The target is a UBA domain-containing protein from Actinomycetota.

Target sequence: MGETTEIIEPNGGEHSKVESWRLHVLMEAGYPLSLAERLAGSEADLHRAVELVGQGCAPETAVEILL

Starting minibinder sequence: SIEREFEEDAQRLQRYLRRELRLAESKAEVELVFQLYARVFRNYVDHLVDRQTRNARSEREREAVRRMREPFKRRAEVYIARWRRLAEEAKAAQ

Computed backbone of the complex, before any changes:
């Protein structure tokens, strides 16, 4: 019942879908959820992020490079 | 703890799913959203266990983490079954 103290869900459907798409791509590339959230909510280049971990970069290091 | 991490992540993914189900514009879109989240969460369990196994500081701790793989998979399926019900409700609202 009291789970809605923070409403925070504006009707920004297209932005929400883009961020959600970014989140899923990053998780499937191997980023832990917390780091994927940071990248998905940022302006970081998704192709670059996927490329870095695909080349063997640790997710933590990739985040430092991109943010 | 690994159990707390699992539950927090499951709840966060569930919140994202509910938001996307509200935004879906067709029954077909609802189904695609559900299938994506189910796949992601199933993969998540293996990623979580593998990472925590690598980070364990002793063989005893590694064994304890390995034993959690099957319980987490079962618990993930409980979440996914709940998510299926949410998706069916969203389809009915289309």
């Amino acid at each position: 019942m009291g789970e809605t103290t923070e409403i925070i869900e504006p009707n920004g459907g297209e932005h929400s879908k883009v961020e959600s798409w970014r989140l899923h791509v990053l998780m499937e590339a191997g980023y832990p959820l917390s780091l994927a959230e940071r990248l998905a909510g940022s302006e970081a280049d998704l192709h670059r992020a996927v490329e870095l971990v695909g080349q063997g970069c640790a997710p933590e290091t990739a985040v430092e490079i991109l943010l | 703890s690994i159990e707390r991490e699992f539950e927090e992540d499951a709840q966060r993914l569930q919140r994202y799913l509910r938001r996307e189900l509200r935004l879906a514009e067709s029954k077909a879109e609802v189904e695609l959203v559900f299938q994506l989240y189910a796949r992601v969460f199933r993969n998540y369990v293996d990623h979580l266990v593998d990472r925590q196994t690598r980070n364990a500081r002793s063989e005893r701790e590694r064994e304890a983490v390995r034993r959690m793989r099957e319980p987490f998979k079962r618990r993930a399926e409980v979440y996914i079954a709940r998510w299926r019900r949410l998706a069916e409700e969203a389809k009915a609202a289309q």

Nothing here has been assayed; all structures and effects on binding are model predictions.

## Round 1: R19H/R51W

Binder R19, on helix 1, hydrogen-bonds to target S16, and binder R51, on helix 2, rests against target P32. Scoring of R19H/R51W places it below the starting design in predicted binding, so that design remains the template. No reliable pose emerges, and either mutation could be responsible.

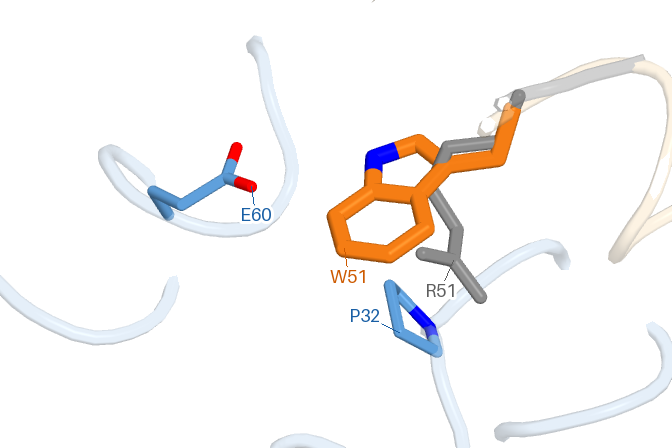
R51W overlaid on the template's pose, with the old side chain gray, the new one orange and target P32 and E60 blue. Each close-up shows one of several predicted models, with close polar atoms joined by dashes; the text follows the consensus of the predictions, so the two can differ.

## Round 2: D9I/R19N

On helix 1, binder D9 touches target L33, and binder R19 hydrogen-bonds to target S16. Following D9I/R19N, the complex shows impaired predicted binding. The new contacts are uncertain. Both variants so far lose R19, which may matter, though neither isolates it.

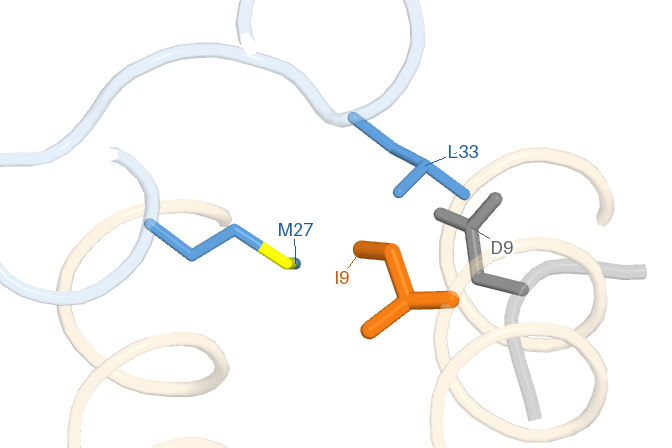
D9I beside target M27 and L33.

## Round 3: E20H

Binder E20, on helix 1, lies against target S20 and hydrogen-bonds to it. The E20H form is predicted to grip the target less tightly. Its placement is unresolved, but an imidazole may suit the serine hydroxyl less well than a carboxylate does.

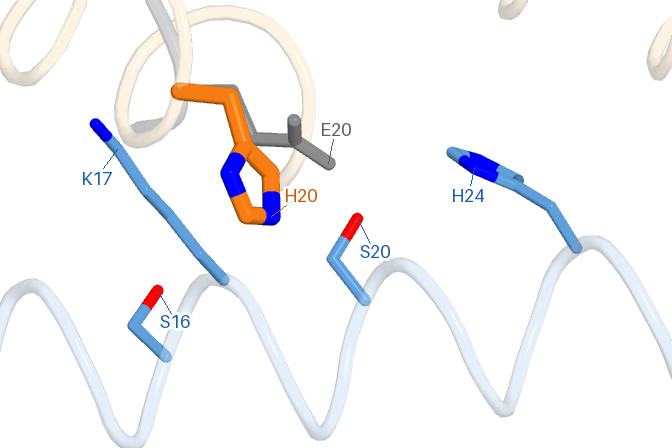
E20H overlaid on the template's pose, near target S16, K17, S20 and H24.

## Round 4: L36G/Y37F

Binder L36 and Y37, on helix 2, both contact target H24, and the tyrosine also hydrogen-bonds to target S20. Scoring puts L36G/Y37F far above the template in predicted binding, and both mutations are carried forward.

The pose shifts: F37 stays against target H24 without the bond to S20, while G36 only grazes the histidine. Removing the leucine's bulk and the hydroxyl may let the helix settle more favorably, but their contributions cannot be separated here.

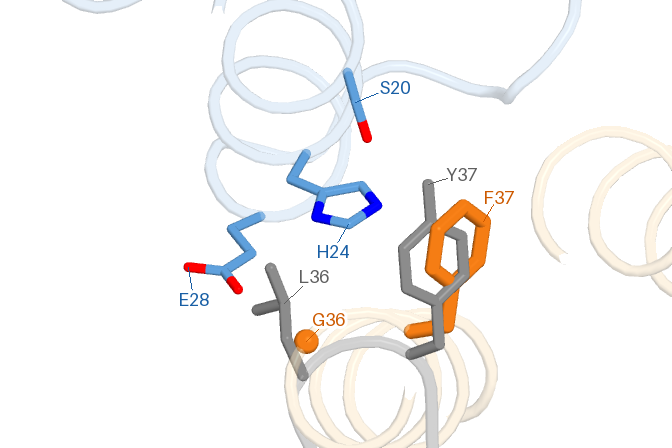
L36G/Y37F with target S20, H24 and E28.

## Round 5: Y44F

Binder Y44, on helix 2, leans on target M27. Following Y44F, modelled binding is greatly impaired, and the template keeps Y44. Only a hydroxyl is removed, and without a dependable pose the contacts do not explain the loss.

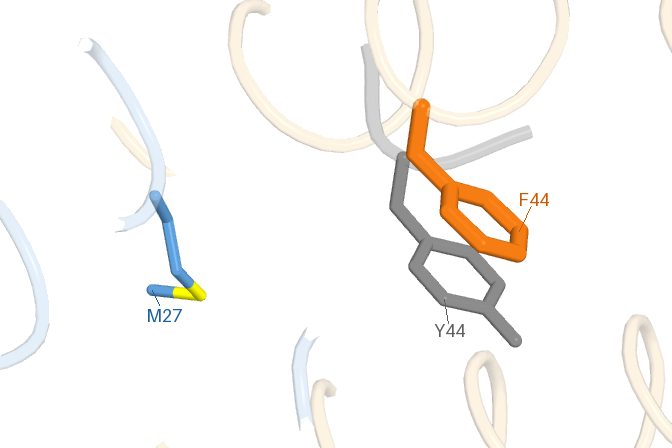
Y44F next to target M27.

## Round 6: N43K

Binder N43, on helix 2, scarcely reaches target E28. The N43K form is expected to grip more tightly and becomes the template. K43 now lies against target E28. Its greater reach and positive charge probably suit the glutamate, although no salt bridge appears.

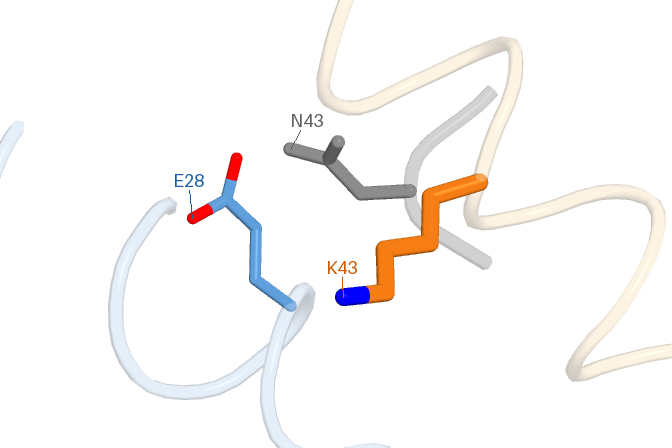
N43K next to target E28.

## Round 7: R12K/V40R

Binder R12, on helix 1, touches target L33 and forms a salt bridge with target E37. Binder V40, on helix 2, nestles among target H24, M27 and E28. Scoring places R12K/V40R far below the template in predicted binding.

K12 retains both partners. R40 hydrogen-bonds to target H24 and still touches E28, but leaves M27, and binder H47 loses its hydrogen bond to the target E28 backbone. A new hydrogen bond from binder E20 to target H24 and a salt bridge from binder K43 to target E28 do not compensate. A long, charged residue may fit poorly in the valine's place, though R12K could also contribute.

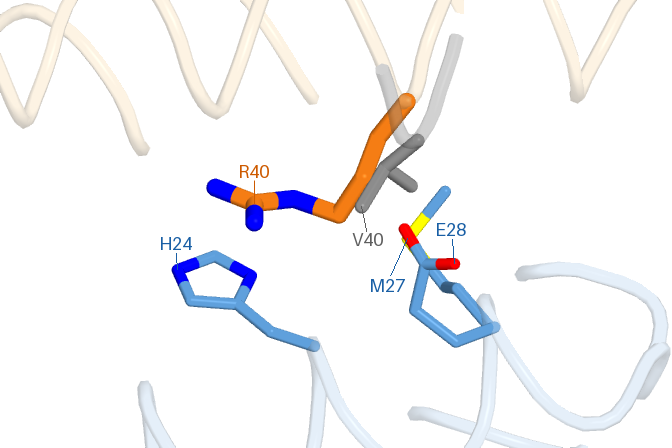
V40R among target H24, M27 and E28.

## Round 8: Y44F

Binder Y44 still contacts target M27 in the template that carries K43. Following Y44F in this background, the complex shows much weaker predicted binding. The pose is again uncertain. Agreement with round 5 suggests that the hydroxyl matters, without revealing why.

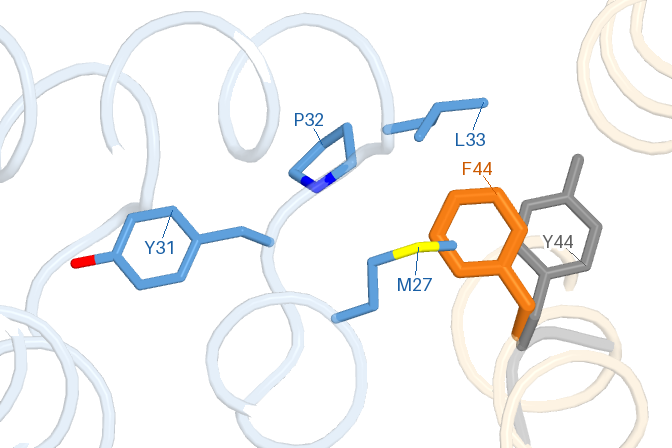
Y44F overlaid on the template's pose, near target M27, Y31, P32 and L33.

## Round 9: L13V/R39E

Binder L13, on helix 1, contacts target M27 and L33, while binder R39, on helix 2, forms a salt bridge with target E28. The L13V/R39E form is predicted to grip far less tightly and cannot be placed reliably. E39 may repel the target glutamate, and valine may fall short of the leucine's hydrophobic partners.

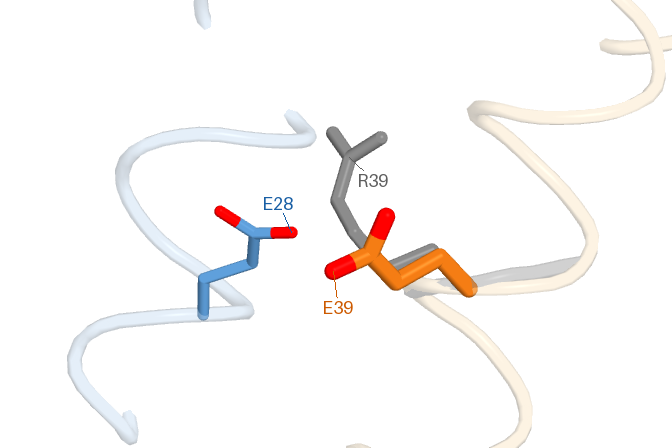
R39E overlaid on the template's pose, beside target E28.

## Round 10: V40I

Binder V40 sits against target H24, M27 and E28. Scoring of V40I leaves it far below the template in computed binding. I40 keeps only target H24, though binder K43 gains a salt bridge to target E28. Even one extra carbon appears too much for this site.

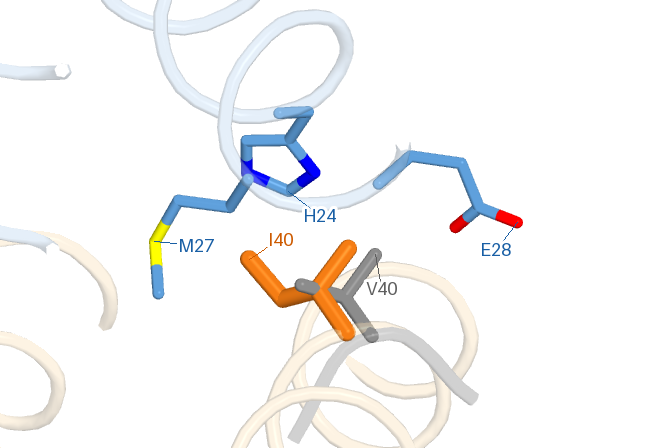
V40I among target H24, M27 and E28.

## Round 11: D9Y/R39K

Binder D9 touches target L33, and binder R39 pairs with target E28. Following D9Y/R39K, predicted binding falls sharply, with no trustworthy pose. Lysine preserves the charge, so the cause may be its shorter reach, the change to a bulky ring at position 9, or both.

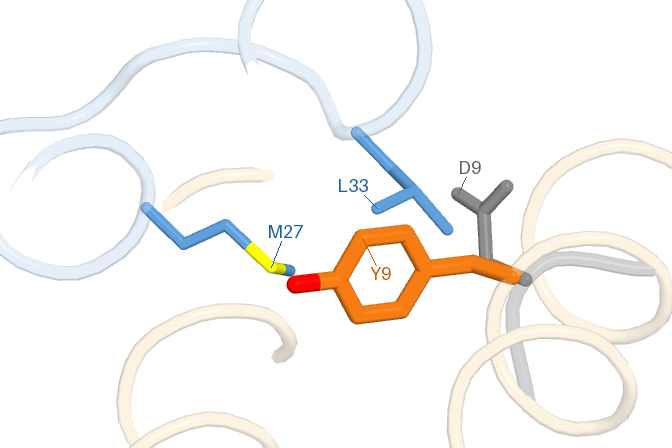
D9Y overlaid on the template's pose, near target M27 and L33.

## Round 12: V40Y

V40Y puts an aromatic ring where the binder's valine meets target H24, M27 and E28. This form is expected to grip far less tightly. Its contacts are unresolved, but every larger residue tried here accompanies a large loss, which suggests crowding. V40 stays.

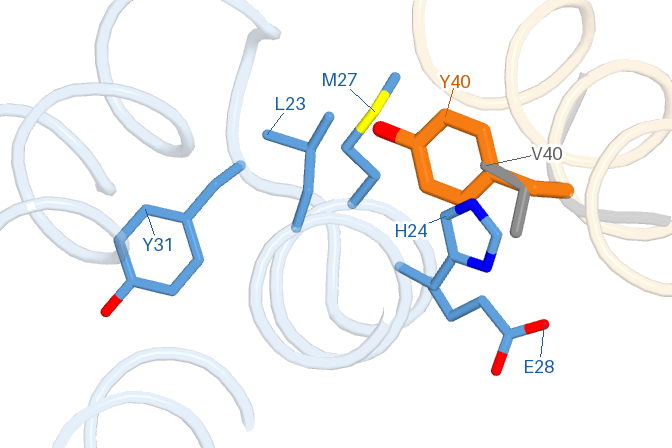
V40Y overlaid on the template's pose, near target L23, H24, M27, E28 and Y31.

## Round 13: G36H

Binder G36 only brushes target H24. Scoring places G36H far below the template in predicted binding. H36 makes no lasting contact with the target. Together with round 4, this suggests that glycine helps by leaving room near target H24.

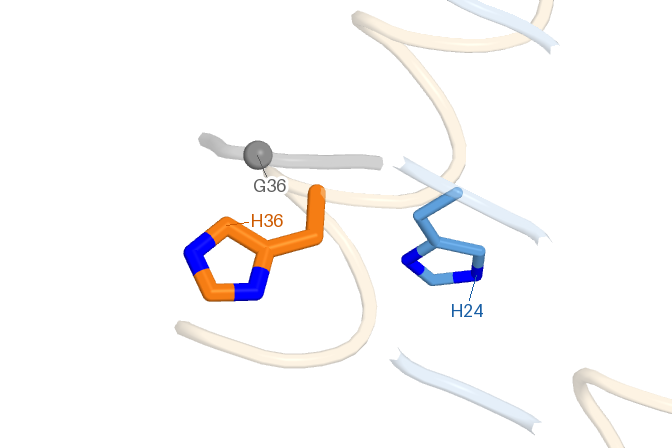
G36H beside target H24.

## Round 14: D9E/F37Y

In the template, binder D9 contacts target L33, and binder F37 rests on target S20 and H24. Following D9E/F37Y, the complex shows severely impaired predicted binding, and its geometry is uncertain. The restored hydroxyl may fit poorly in the shifted pose, but the longer acid at position 9 cannot be excluded.

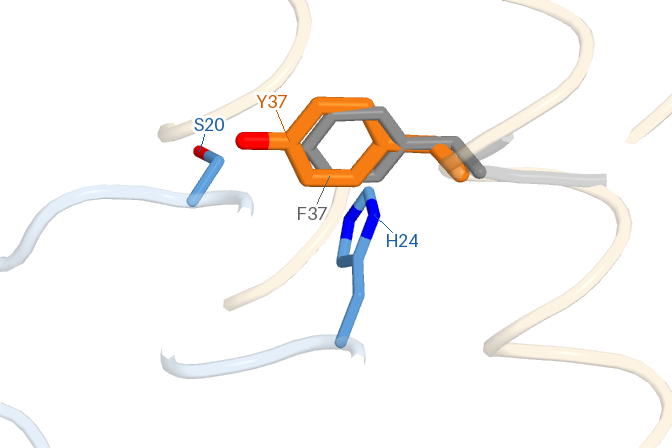
F37Y overlaid on the template's pose, near target S20 and H24.

## Round 15: F37L

F37L replaces the binder's ring against target S20 and H24 with a branched aliphatic chain. This form is modelled to grip far less tightly, so F37 stays. No clear pose is available, but a flat ring plausibly covers the target histidine better than leucine can.

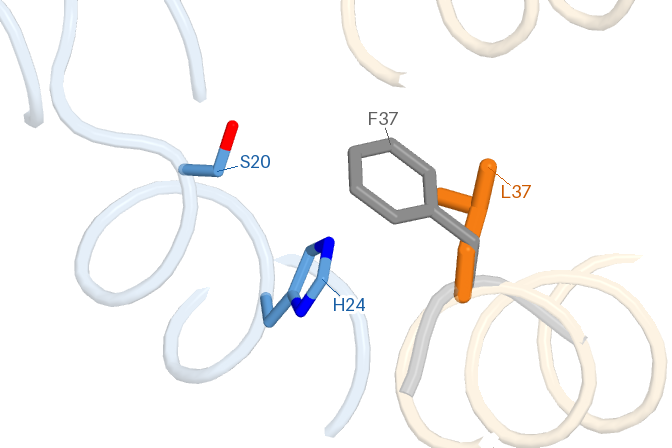
F37L overlaid on the template's pose, near target S20 and H24.

## Round 16: E20D

Binder E20 both presses against target S20 and hydrogen-bonds to it. Scoring puts E20D far above the template in predicted binding, and it becomes the new template.

D20 keeps the hydrogen bond without the packing, and binder L23 regains a contact with target G13. The shorter acid may let helix 1 sit closer while retaining the carboxylate that histidine lacks.

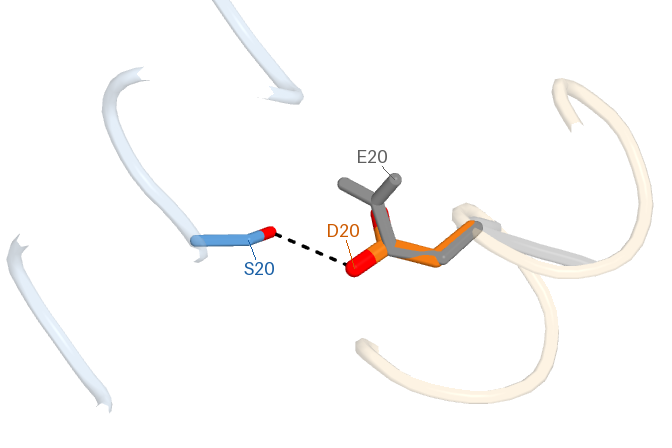
E20D beside target S20, with the previous binder overlaid on the new pose.

## Round 17: V33I

Binder V33, on helix 2, has no persistent target contact. Following V33I, predicted binding is essentially unchanged, and the template keeps valine. I33 does not engage the target either, which probably explains the tolerance.

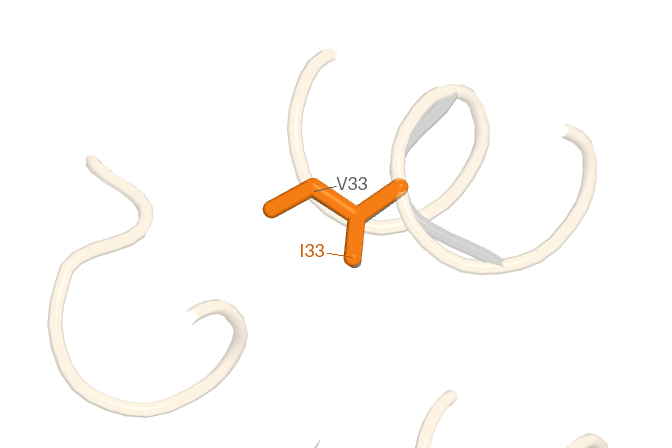
V33I, with no target residue near enough to draw.

## Round 18: L23I

Binder L23, on helix 1, touches G13 in a target loop. The L23I form is predicted to grip about as tightly and is not carried forward. I23 reaches target K17 as well as G13 without evident benefit, so this edge of the interface seems to accept either isomer.

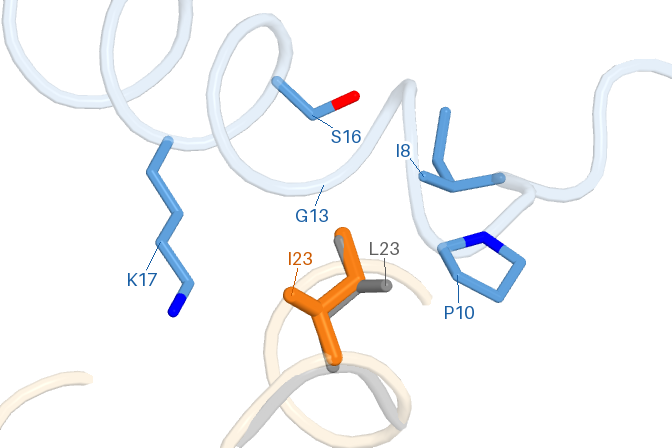
L23I near target I8, P10, G13, S16 and K17.

## The overall best design

The best of the series is E20D/L36G/Y37F/N43K, which ranks far above the start in predicted binding and has a confidently modelled interface.

Final sequence: SIEREFEEDAQRLQRYLRRDLRLAESKAEVELVFQGFARVFRKYVDHLVDRQTRNARSEREREAVRRMREPFKRRAEVYIARWRRLAEEAKAAQ

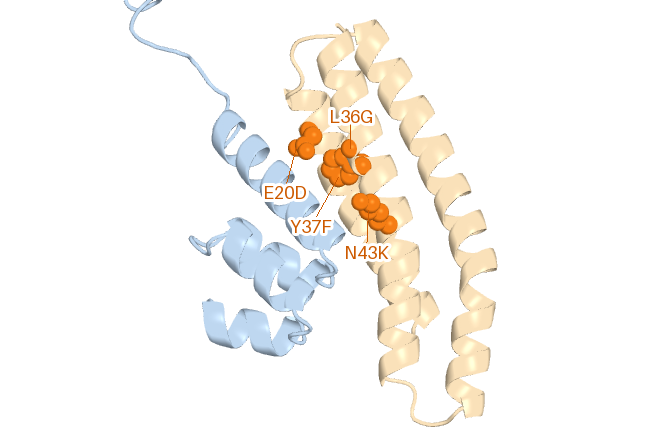
The final complex, with the target pale blue, the binder pale orange and side chains that differ from the start as orange spheres.

## What the target wants

The predictions favor a close fit between binder helix 2 and target H24, M27 and E28. On the binder, that means glycine at 36, phenylalanine at 37, the compact valine at 40 and tyrosine, with its hydroxyl, at 44. Target E28 is best met by the basic binder residues R39 and K43, with binder H47 bonding to its backbone. On helix 1, the short acid D20 is the preferred partner for target S20, while binder position 23 accepts leucine or isoleucine.

Around these, binder L13 covers target M27 and L33, binder D9 and R12 touch target L33, and binder R12 and Y16 bond to target E37, with the tyrosine also resting on target L23. Binder R19 meets target S16 and S20, binder E29 pairs with target K17, and binder R51 lies on target P32. These are sensible to retain, though none of them, nor R39, is tested alone.

The predictions disfavor added bulk at binder positions 36 and 40, histidine at 20, leucine at 37 and phenylalanine at 44. They probably also disfavor an acid facing target E28, and extra polar bonds gained at the expense of packing against target M27.